The binder, a nanobody, covers a surface of 2-amino-4-hydroxy-6-hydroxymethyldihydropteridine pyrophosphokinase from Cardiobacteriaceae where acidic strand residues lie beside an aromatic patch, a polar helix and several loops.

Target sequence: MHQHHTWIAFGSNQDQPIQQLLVARNRLAQHSGVTEIKASSLYKTPPWGYEQQPDFYNAVIHYKTNLSPLKLLELLQTIEQEQHRMRTIKNGPRTLDLDILLFDNETLETDLLTLPHPRMHERAFVIQPLTEISPNICIGKYGKAEALLKQLDTSHQTKLKIEYWK

Starting nanobody: EVQLQESGGGLVQAGGSLRLSCAASGSIAGLAELGWYRQAPGKQREVVAVIYRYGVTNYVDSVKGRFTISRDNAKNTVYLQMNSLKPEDTAVYYCNVREPLSRGEREWGKGTLVTVSS

The two are predicted to dock like this:
């Protein structure tokens, strides 16, 4: 069975979002089919367009895996569900997202999963942490992460120094 | 960008039922969550029900056991079945969707009015 390389975006604005991201990271690390290679720092970004939402915390983590893209998606969705983001939904649900950005150099276009992720190249909160850990990675036809980062506005993003995240 | 249109609202007696529909202009299969919110006159918009990818659902306590959210991916439509309606359910009902990696951004429908008379 061959090993694959995959990059997964982590994002949350739940109550205690850093703790929620740590729980998700640890749950993924417990699965025998994935091996963490390198994690980006956590980044704090404002919500897009709506000021009543809390700030978002984002990271990208590079893994090796023997899972197929769809099996990996299944695992990520199971971890999301386990964290019960709606126990107290009085003012709307908070988000916890685990998304596959890239899987080897594969292209995939199905109803469930598109690879590379179709809008990652436009999003500084994805490209900045990705570039931190994999600056020369190519994102399909859009080129290298470090070149894309030069074209994106990162002025509202804050790289955090969180010792227990590393 | 997904555009949303609600339908199925109207006037109903207390204890009655309505089914709301929300037609999407594009595929809903890959969206991170789909939801129904409501806004009563003079009140803030509140969540009613959410359905995630792979079918997990959540409800606000006041509607549990009475309302059911569902989806039909082939028709790109989200539903809210509302049973045992009460006057306090009177509101404009909005559907919404959230894409993955959206930082909480949602696309909203224009709303459909539900009035429950006693």
């Amino acid at each position: 069975m061959h090993q694959h390389h995959t990059w997964i975006a982590f994002g949350s604005n739940q109550d205690q979002p850093i703790q929620q991201l740590l729980v998700a990271r640890n749950r993924l690390a417990q699965h025998s089919g994935v091996t963490e290679i390198k994690a980006s720092s956590l980044y704090k970004t404002p919500p897009w367009g709506y000021e009543q939402q809390p700030d978002f915390y984002n990271a990208v983590i590079h893994y090796k895996t023997n899972l197929s893209p769809l099996k990996l998606l299944e695992l990520l969705q199971t971890i999301e569900q386990e964290q019960h983001r709606m126990r107290t939904i009085k003012n709307g649900p908070r988000t916890l997202d685990l998304d596959i950005l890239l899987f080897d150099n594969e292209t995939l276009e199905t109803d469930l999963l598109t690879l590379p992720h179709p809008r990652m190249h436009e999003r500084a909160f994805v490209i900045q942490p990705l570039t931190e850990i994999s600056p020369n990675i190519c994102i399909g036809k859009y080129g290298k992460a470090e070149a894309l980062l030069k074209q994106l506005d990162t002025s509202h993003q804050t790289k955090l120094k969180i010792e227990y995240w590393k | 960008e997904v555009q949303l249109q609600e339908s199925g609202g109207g006037l109903v007696q207390a204890g009655g039922s309505l089914r709301l529909s929300c037609a999407a202009s594009g595929s809903i299969a890959g969206l991170a969550e789909l939801g129904w919110y409501r806004q009563a006159p003079g009140k803030q918009r509140e969540v009613v029900a959410v359905i995630y990818r792979y079918g997990v659902t959540n409800y606000v306590d006041s509607v549990k056991g009475r309302f059911t959210i569902s989806r039909d991916n082939a028709k790109n439509t989200v539903y809210l079945q509302m049973n045992s309606l009460k006057p306090e359910d009177t509101a404009v009902y909005y559907c919404n969707v959230r894409e993955p990696l959206s930082r909480g951004e949602r696309e909203w429908g224009k709303g459909t009015l539900v009035t429950v008379s006693s």

Numbering is sequential along each chain and follows no antibody scheme. At the start, CDR2 meets the helix at target Q77 and Q81, while CDR3 reaches target D97, D99, W48, F56 and F125. All mutations are in the binder, and each candidate is compared with its parent, the best design so far. Every structure, gain, loss and unchanged result below is calculated rather than measured.

## Candidate 1: Y52H/Y54V

In CDR2, Y52 grazes target P93 and Y54 rests on target Q77. Y52H/Y54V is predicted to be tolerated, with about the same binding, and the parent stays. H52 lightly touches target E80 and Q81, while V54 keeps the contact with target Q77, suggesting that this contact needs no aromatic ring.

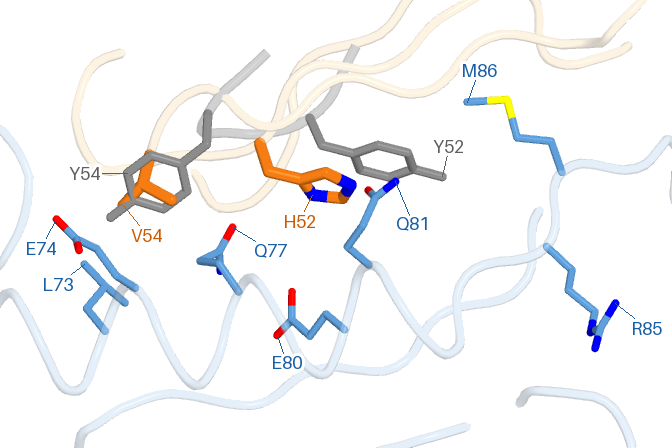
Y52H/Y54V is shown with old side chains in gray, new ones in orange, and target residues, including Q77, E80 and Q81, in blue. Each close-up shows one of several predicted models, with close polar atoms joined by dashes; the discussion ignores those that don't recur across predictions.

## Candidate 2: Y52L/V56L

Y52L/V56L replaces the tyrosine near target P93 and a CDR2 valine lying against target Q81. This candidate is predicted to bind better and becomes the parent. In a shifted pose, L52 meets target E80 and Q81, and L56 spans target Q77, T78 and Q81, although binder E99 loses its salt bridge to target R119. The leucines probably cover the carbon-rich parts of these helix side chains more fully.

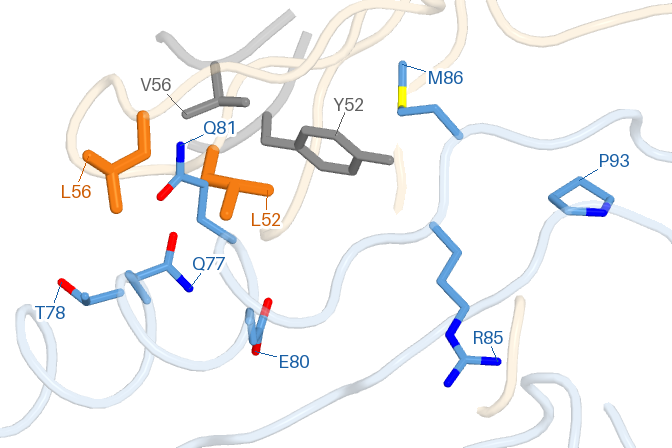
Y52L/V56L appears with target Q77, T78, E80, Q81 and P93.

## Candidate 3: P100T/L101I/R106I

P100T/L101I/R106I alters CDR3. The backbones of binder P100 and L101 hydrogen-bond to target R123, the leucine also contacts target A9, D97, D99 and H117, and R106 engages target P93 and T95. Predicted binding is much weaker. T100 gains a hydrogen bond to target H117, but I101 loses target A9 and D97, and I106 gives up the arginine's contacts. These losses may outweigh the gain, though the pose also moves.

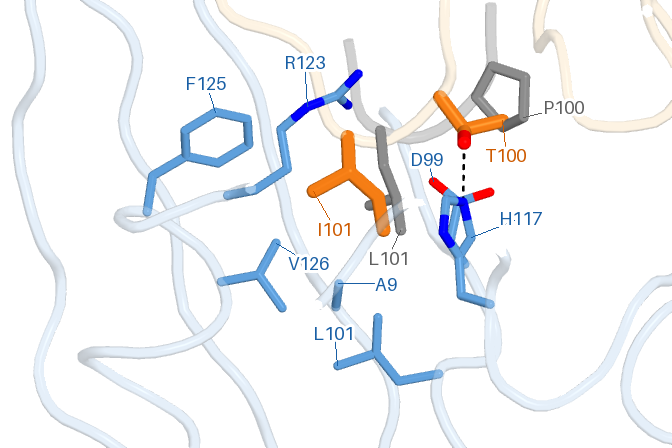
P100T/L101I is drawn with target A9, D99, H117 and R123.

## Candidate 4: N58E/R103Y/R106Q

N58E/R103Y/R106Q changes residues in CDR2 and CDR3. Binder N58 lies on target H84 and M86, R103 contacts target P46, P47, W48, F56 and F125, and R106 hydrogen-bonds to target T95. The calculation strongly disfavors the set. As the binder shifts, E58 bonds to target H84, Y103 sits against target T45 and F125, and Q106 bonds to target Q53. Each new residue finds a partner, so the contacts identify no single cause.

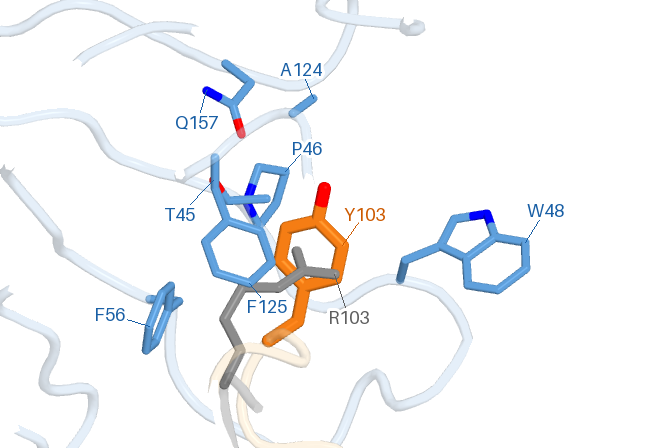
R103Y is shown among target T45, P46, W48, F56 and F125.

## Candidate 5: R53K/R98T/L101N

R53K/R98T/L101N acts around the acidic patch. Binder R53 forms a salt bridge with target D99, R98 pairs with target E80 and D97, and the leucine nestles against target A9 and H117. The combination is predicted to be severely damaging and yields no reliable pose. Removing a positive charge and making a nonpolar contact residue polar are both plausible causes.

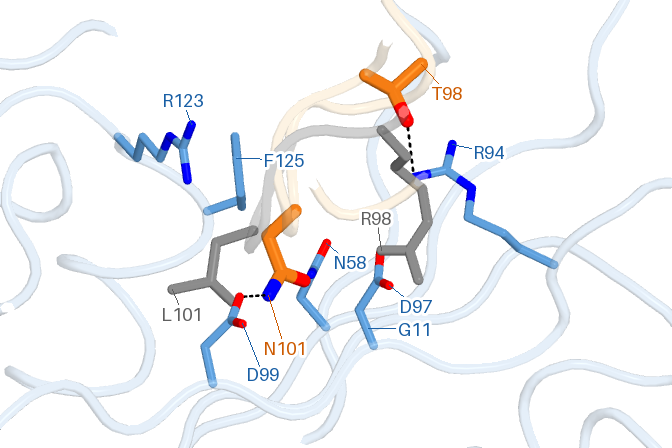
R98T/L101N appears with target D97, D99, R123 and F125.

## Candidate 6: Y59Q/L101I

Y59Q/L101I changes the same leucine and a CDR2 tyrosine that only brushes target M86. The candidate is predicted to bind far worse. Q59 has no lasting contact, and in the altered pose I101 again trades target A9 and the backbone bond to target D97 for target F125 and V126. Together with candidate 3, this suggests that branching next to the backbone fits poorly here, although L101I is not tested alone.

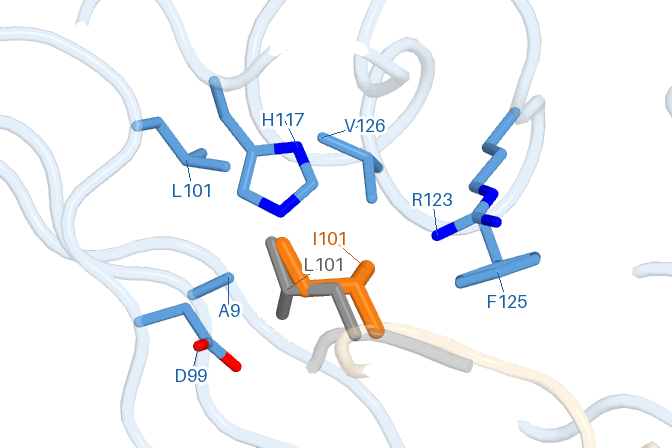
L101I is drawn with target A9, D99, H117, F125 and V126.

## Candidate 7: E33D/Y54G/R103Y

E33D/Y54G/R103Y touches every CDR. E33 hydrogen-bonds to target H84, Y54 lies along target L73, E74, Q77 and L112, and R103 occupies the aromatic patch. Predicted binding is stronger, and all three mutations are carried forward.

D33 and G54 make little contact, while Y103 fits against target T45, F56 and F125 and bonds through its backbone to target N13. The pose changes, bringing binder R53 into a salt bridge with target E80. Because R103Y also occurs in candidate 4, any benefit probably depends on context: the smaller residues may let the binder settle differently.

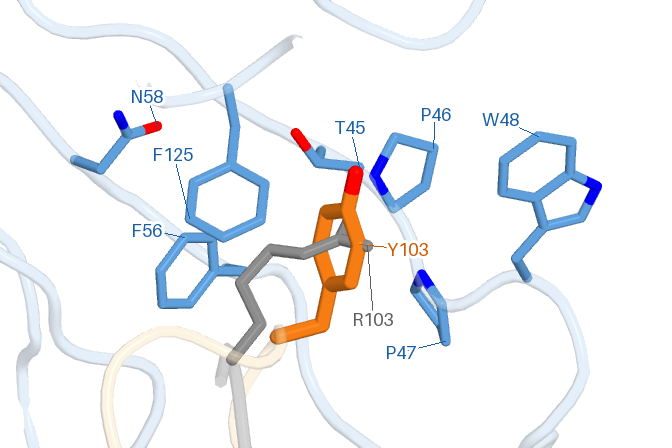
R103Y appears with target T45, P47, W48, F56 and F125.

## Candidate 8: L52S/R53N/L101Y

L52S/R53N/L101Y replaces L52 on target Q81 and H84, R53 paired with target E80 and D99, and the leucine against target A9, D99 and F125. The calculation heavily disfavors this candidate and cannot place it with confidence. Asparagine cannot keep the salt bridges, and tyrosine may be too large for the leucine's pocket.

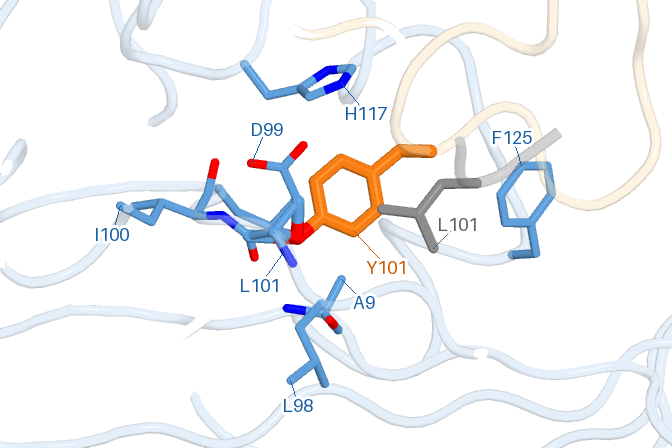
L101Y is shown with target A9, D99, H117 and F125.

## Candidate 9: V50G/L101N/R106E

V50G/L101N/R106E mutates the pocket leucine, a CDR2 valine touching target H84, I89 and P93, and an arginine skimming target P93 and T95. Predicted binding is far weaker, with no dependable pose. Lost nonpolar packing is a likely reason, consistent with the other L101N variant, and added negative charge may also matter.

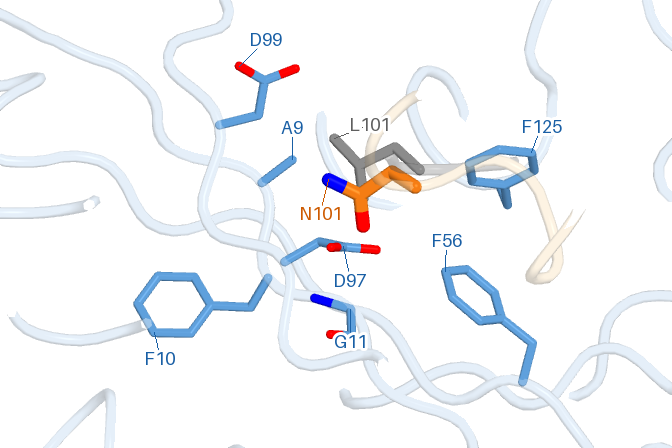
L101N is drawn among target A9, F56, D97, D99 and F125.

## Candidate 10: V50D/N58S/G104V

In V50D/N58S/G104V, the first two positions contact target H84 and I89 in the parent, while G104 in CDR3 just reaches target N13, Q53 and F56. The set is predicted to be highly damaging, and its placement is uncertain. Aspartate may be costly to bury at position 50, and valine may restrict a backbone shape that glycine allows.

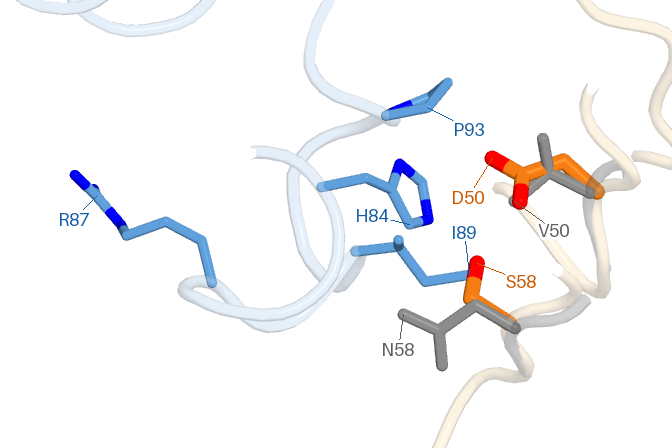
V50D/N58S is overlaid on the parent's pose with target H84, R87, I89 and P93.

## Candidate 11: L52G/E105D

L52G/E105D shortens the leucine on target Q81 and H84 and a CDR3 glutamate lying against target Y50. This candidate is predicted to bind much worse, and no trustworthy pose emerges. Both replacements may be too short to maintain the packing, and glycine could also loosen CDR2.

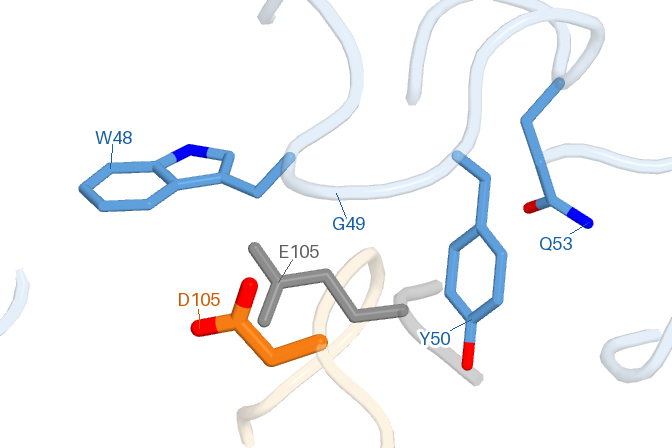
E105D appears with target W48, G49, Y50 and Q53.

## Candidate 12: R53T/N58Y/S102L

R53T/N58Y/S102L replaces the arginine paired with target E80 and D99, the asparagine bonded to target H84, and a CDR3 serine in slight contact with target R123 and F125. It is strongly disfavored by the calculation. Without a credible pose, lost charge pairing and crowding by the larger residues remain only possible explanations.

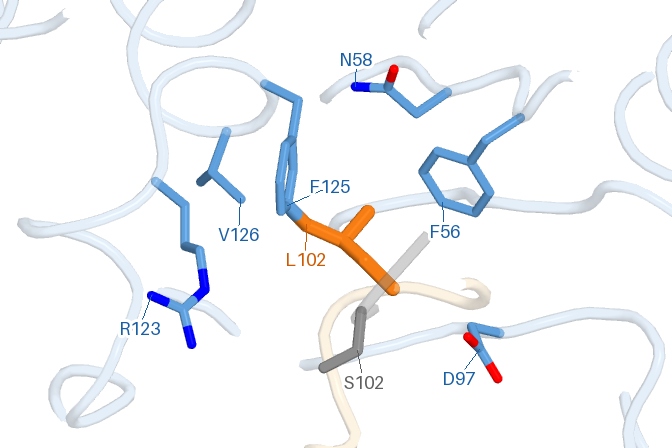
S102L is shown with target F56, D97, R123 and F125.

## Candidate 13: L52Y/P100R/E105W

L52Y/P100R/E105W changes L52 on target Q81 and H84, P100 on target D97, and E105 on target Y50. The combination is predicted to be advantageous and becomes the parent.

R100 forms salt bridges with target E80, D97 and D99, while binder R53 relinquishes its own. W105 spreads across target P47, W48, Y50 and Q53, and the restored Y52 rests on target H84 and hydrogen-bonds to the backbone of target R94. A positive charge within the acidic cluster and a broad ring on the aromatic loop both plausibly help, but their shares cannot be separated.

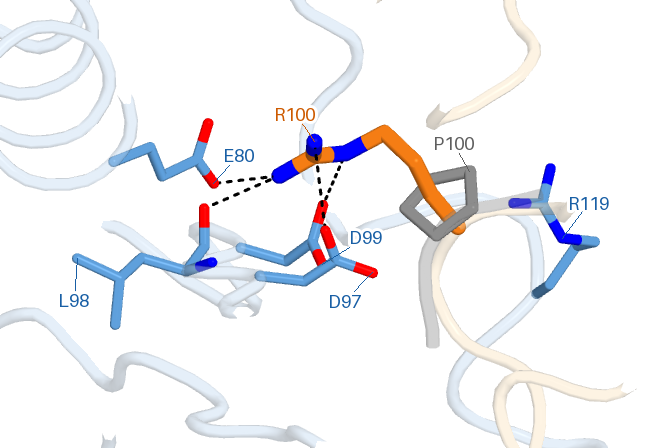
P100R is drawn with target E80, D97, L98, D99 and R119.

## Candidate 14: D33S/L34A/G54L

D33S/L34A/G54L affects positions with little contact: D33 grazes target T95, and neither L34 nor G54 has a steady partner. Predicted binding is much weaker. L54 reaches target L73, E74, Q77 and L112, but the binder moves and loses contacts with target I89, P93 and R94. The new packing may draw it away from that loop, or L34A may disturb the nanobody's core.

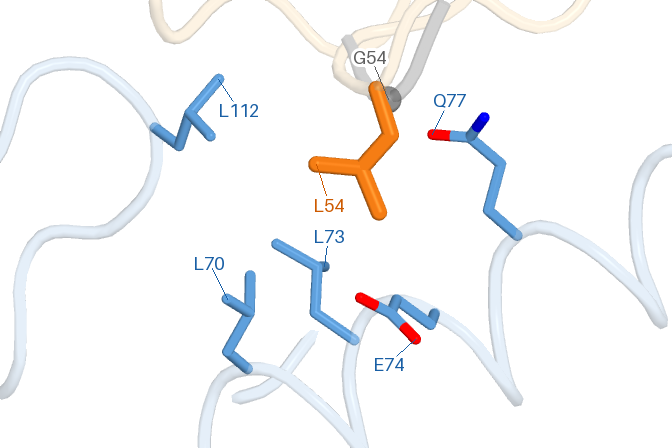
G54L is shown with target L73, E74, Q77 and L112, with the parent superimposed on the new pose.

## Candidate 15: R53Y/Y59L/Y103F

R53Y/Y59L/Y103F changes two peripheral residues, R53 near target Q77 and Y59 near target R87 to I89, along with Y103 in the aromatic patch. The candidate is predicted to bind far worse. F103 retains the ring's packing but loses the backbone bond to target N13, while Y53 and L59 make little or no contact. Packing on target H84, I89 and P93 is also lost, so a changed pose may matter more than any one side chain.

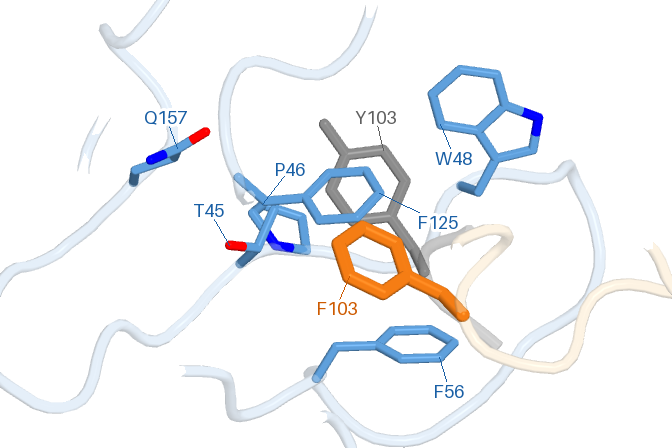
Y103F appears with target T45, W48, F56 and F125.

## The resulting design

Candidate 13 is the best design overall and is predicted to bind far better than the start, with a confidently modelled interface. It carries E33D/Y54G/V56L/P100R/R103Y/E105W, position 52 having returned to tyrosine.

Final sequence: EVQLQESGGGLVQAGGSLRLSCAASGSIAGLADLGWYRQAPGKQREVVAVIYRGGLTNYVDSVKGRFTISRDNAKNTVYLQMNSLKPEDTAVYYCNVRERLSYGWREWGKGTLVTVSS

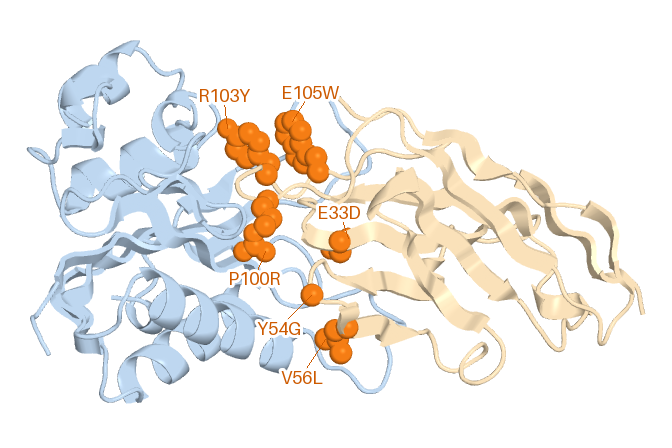
The final complex shows the target in pale blue and the binder in pale orange, with side chains that differ from the start as orange spheres.

## What the target wants

The predictions favor a CDR3 that matches both charge and shape. Binder R98 and R100 pair with the acidic cluster of target E80, D97 and D99, and binder L101 fits beside target H117, F125 and V126. Large aromatics at binder positions 103 and 105 cover target W48, Y50, F56 and F125. In CDR2, V50, Y52, L56 and N58 supply packing and hydrogen bonds along the stretch from target H84 to R94, while position 54 can stay small.

The calculations disfavor every candidate that replaces binder L101, whether with isoleucine, asparagine or tyrosine. They also disfavor sets that put glycine or aspartate at 50, shrink 52 to serine or glycine, or replace binder R53, N58 or R106. These preferences are inferred from grouped mutations, and they suggest avoiding new contacts that come at the cost of the existing pose.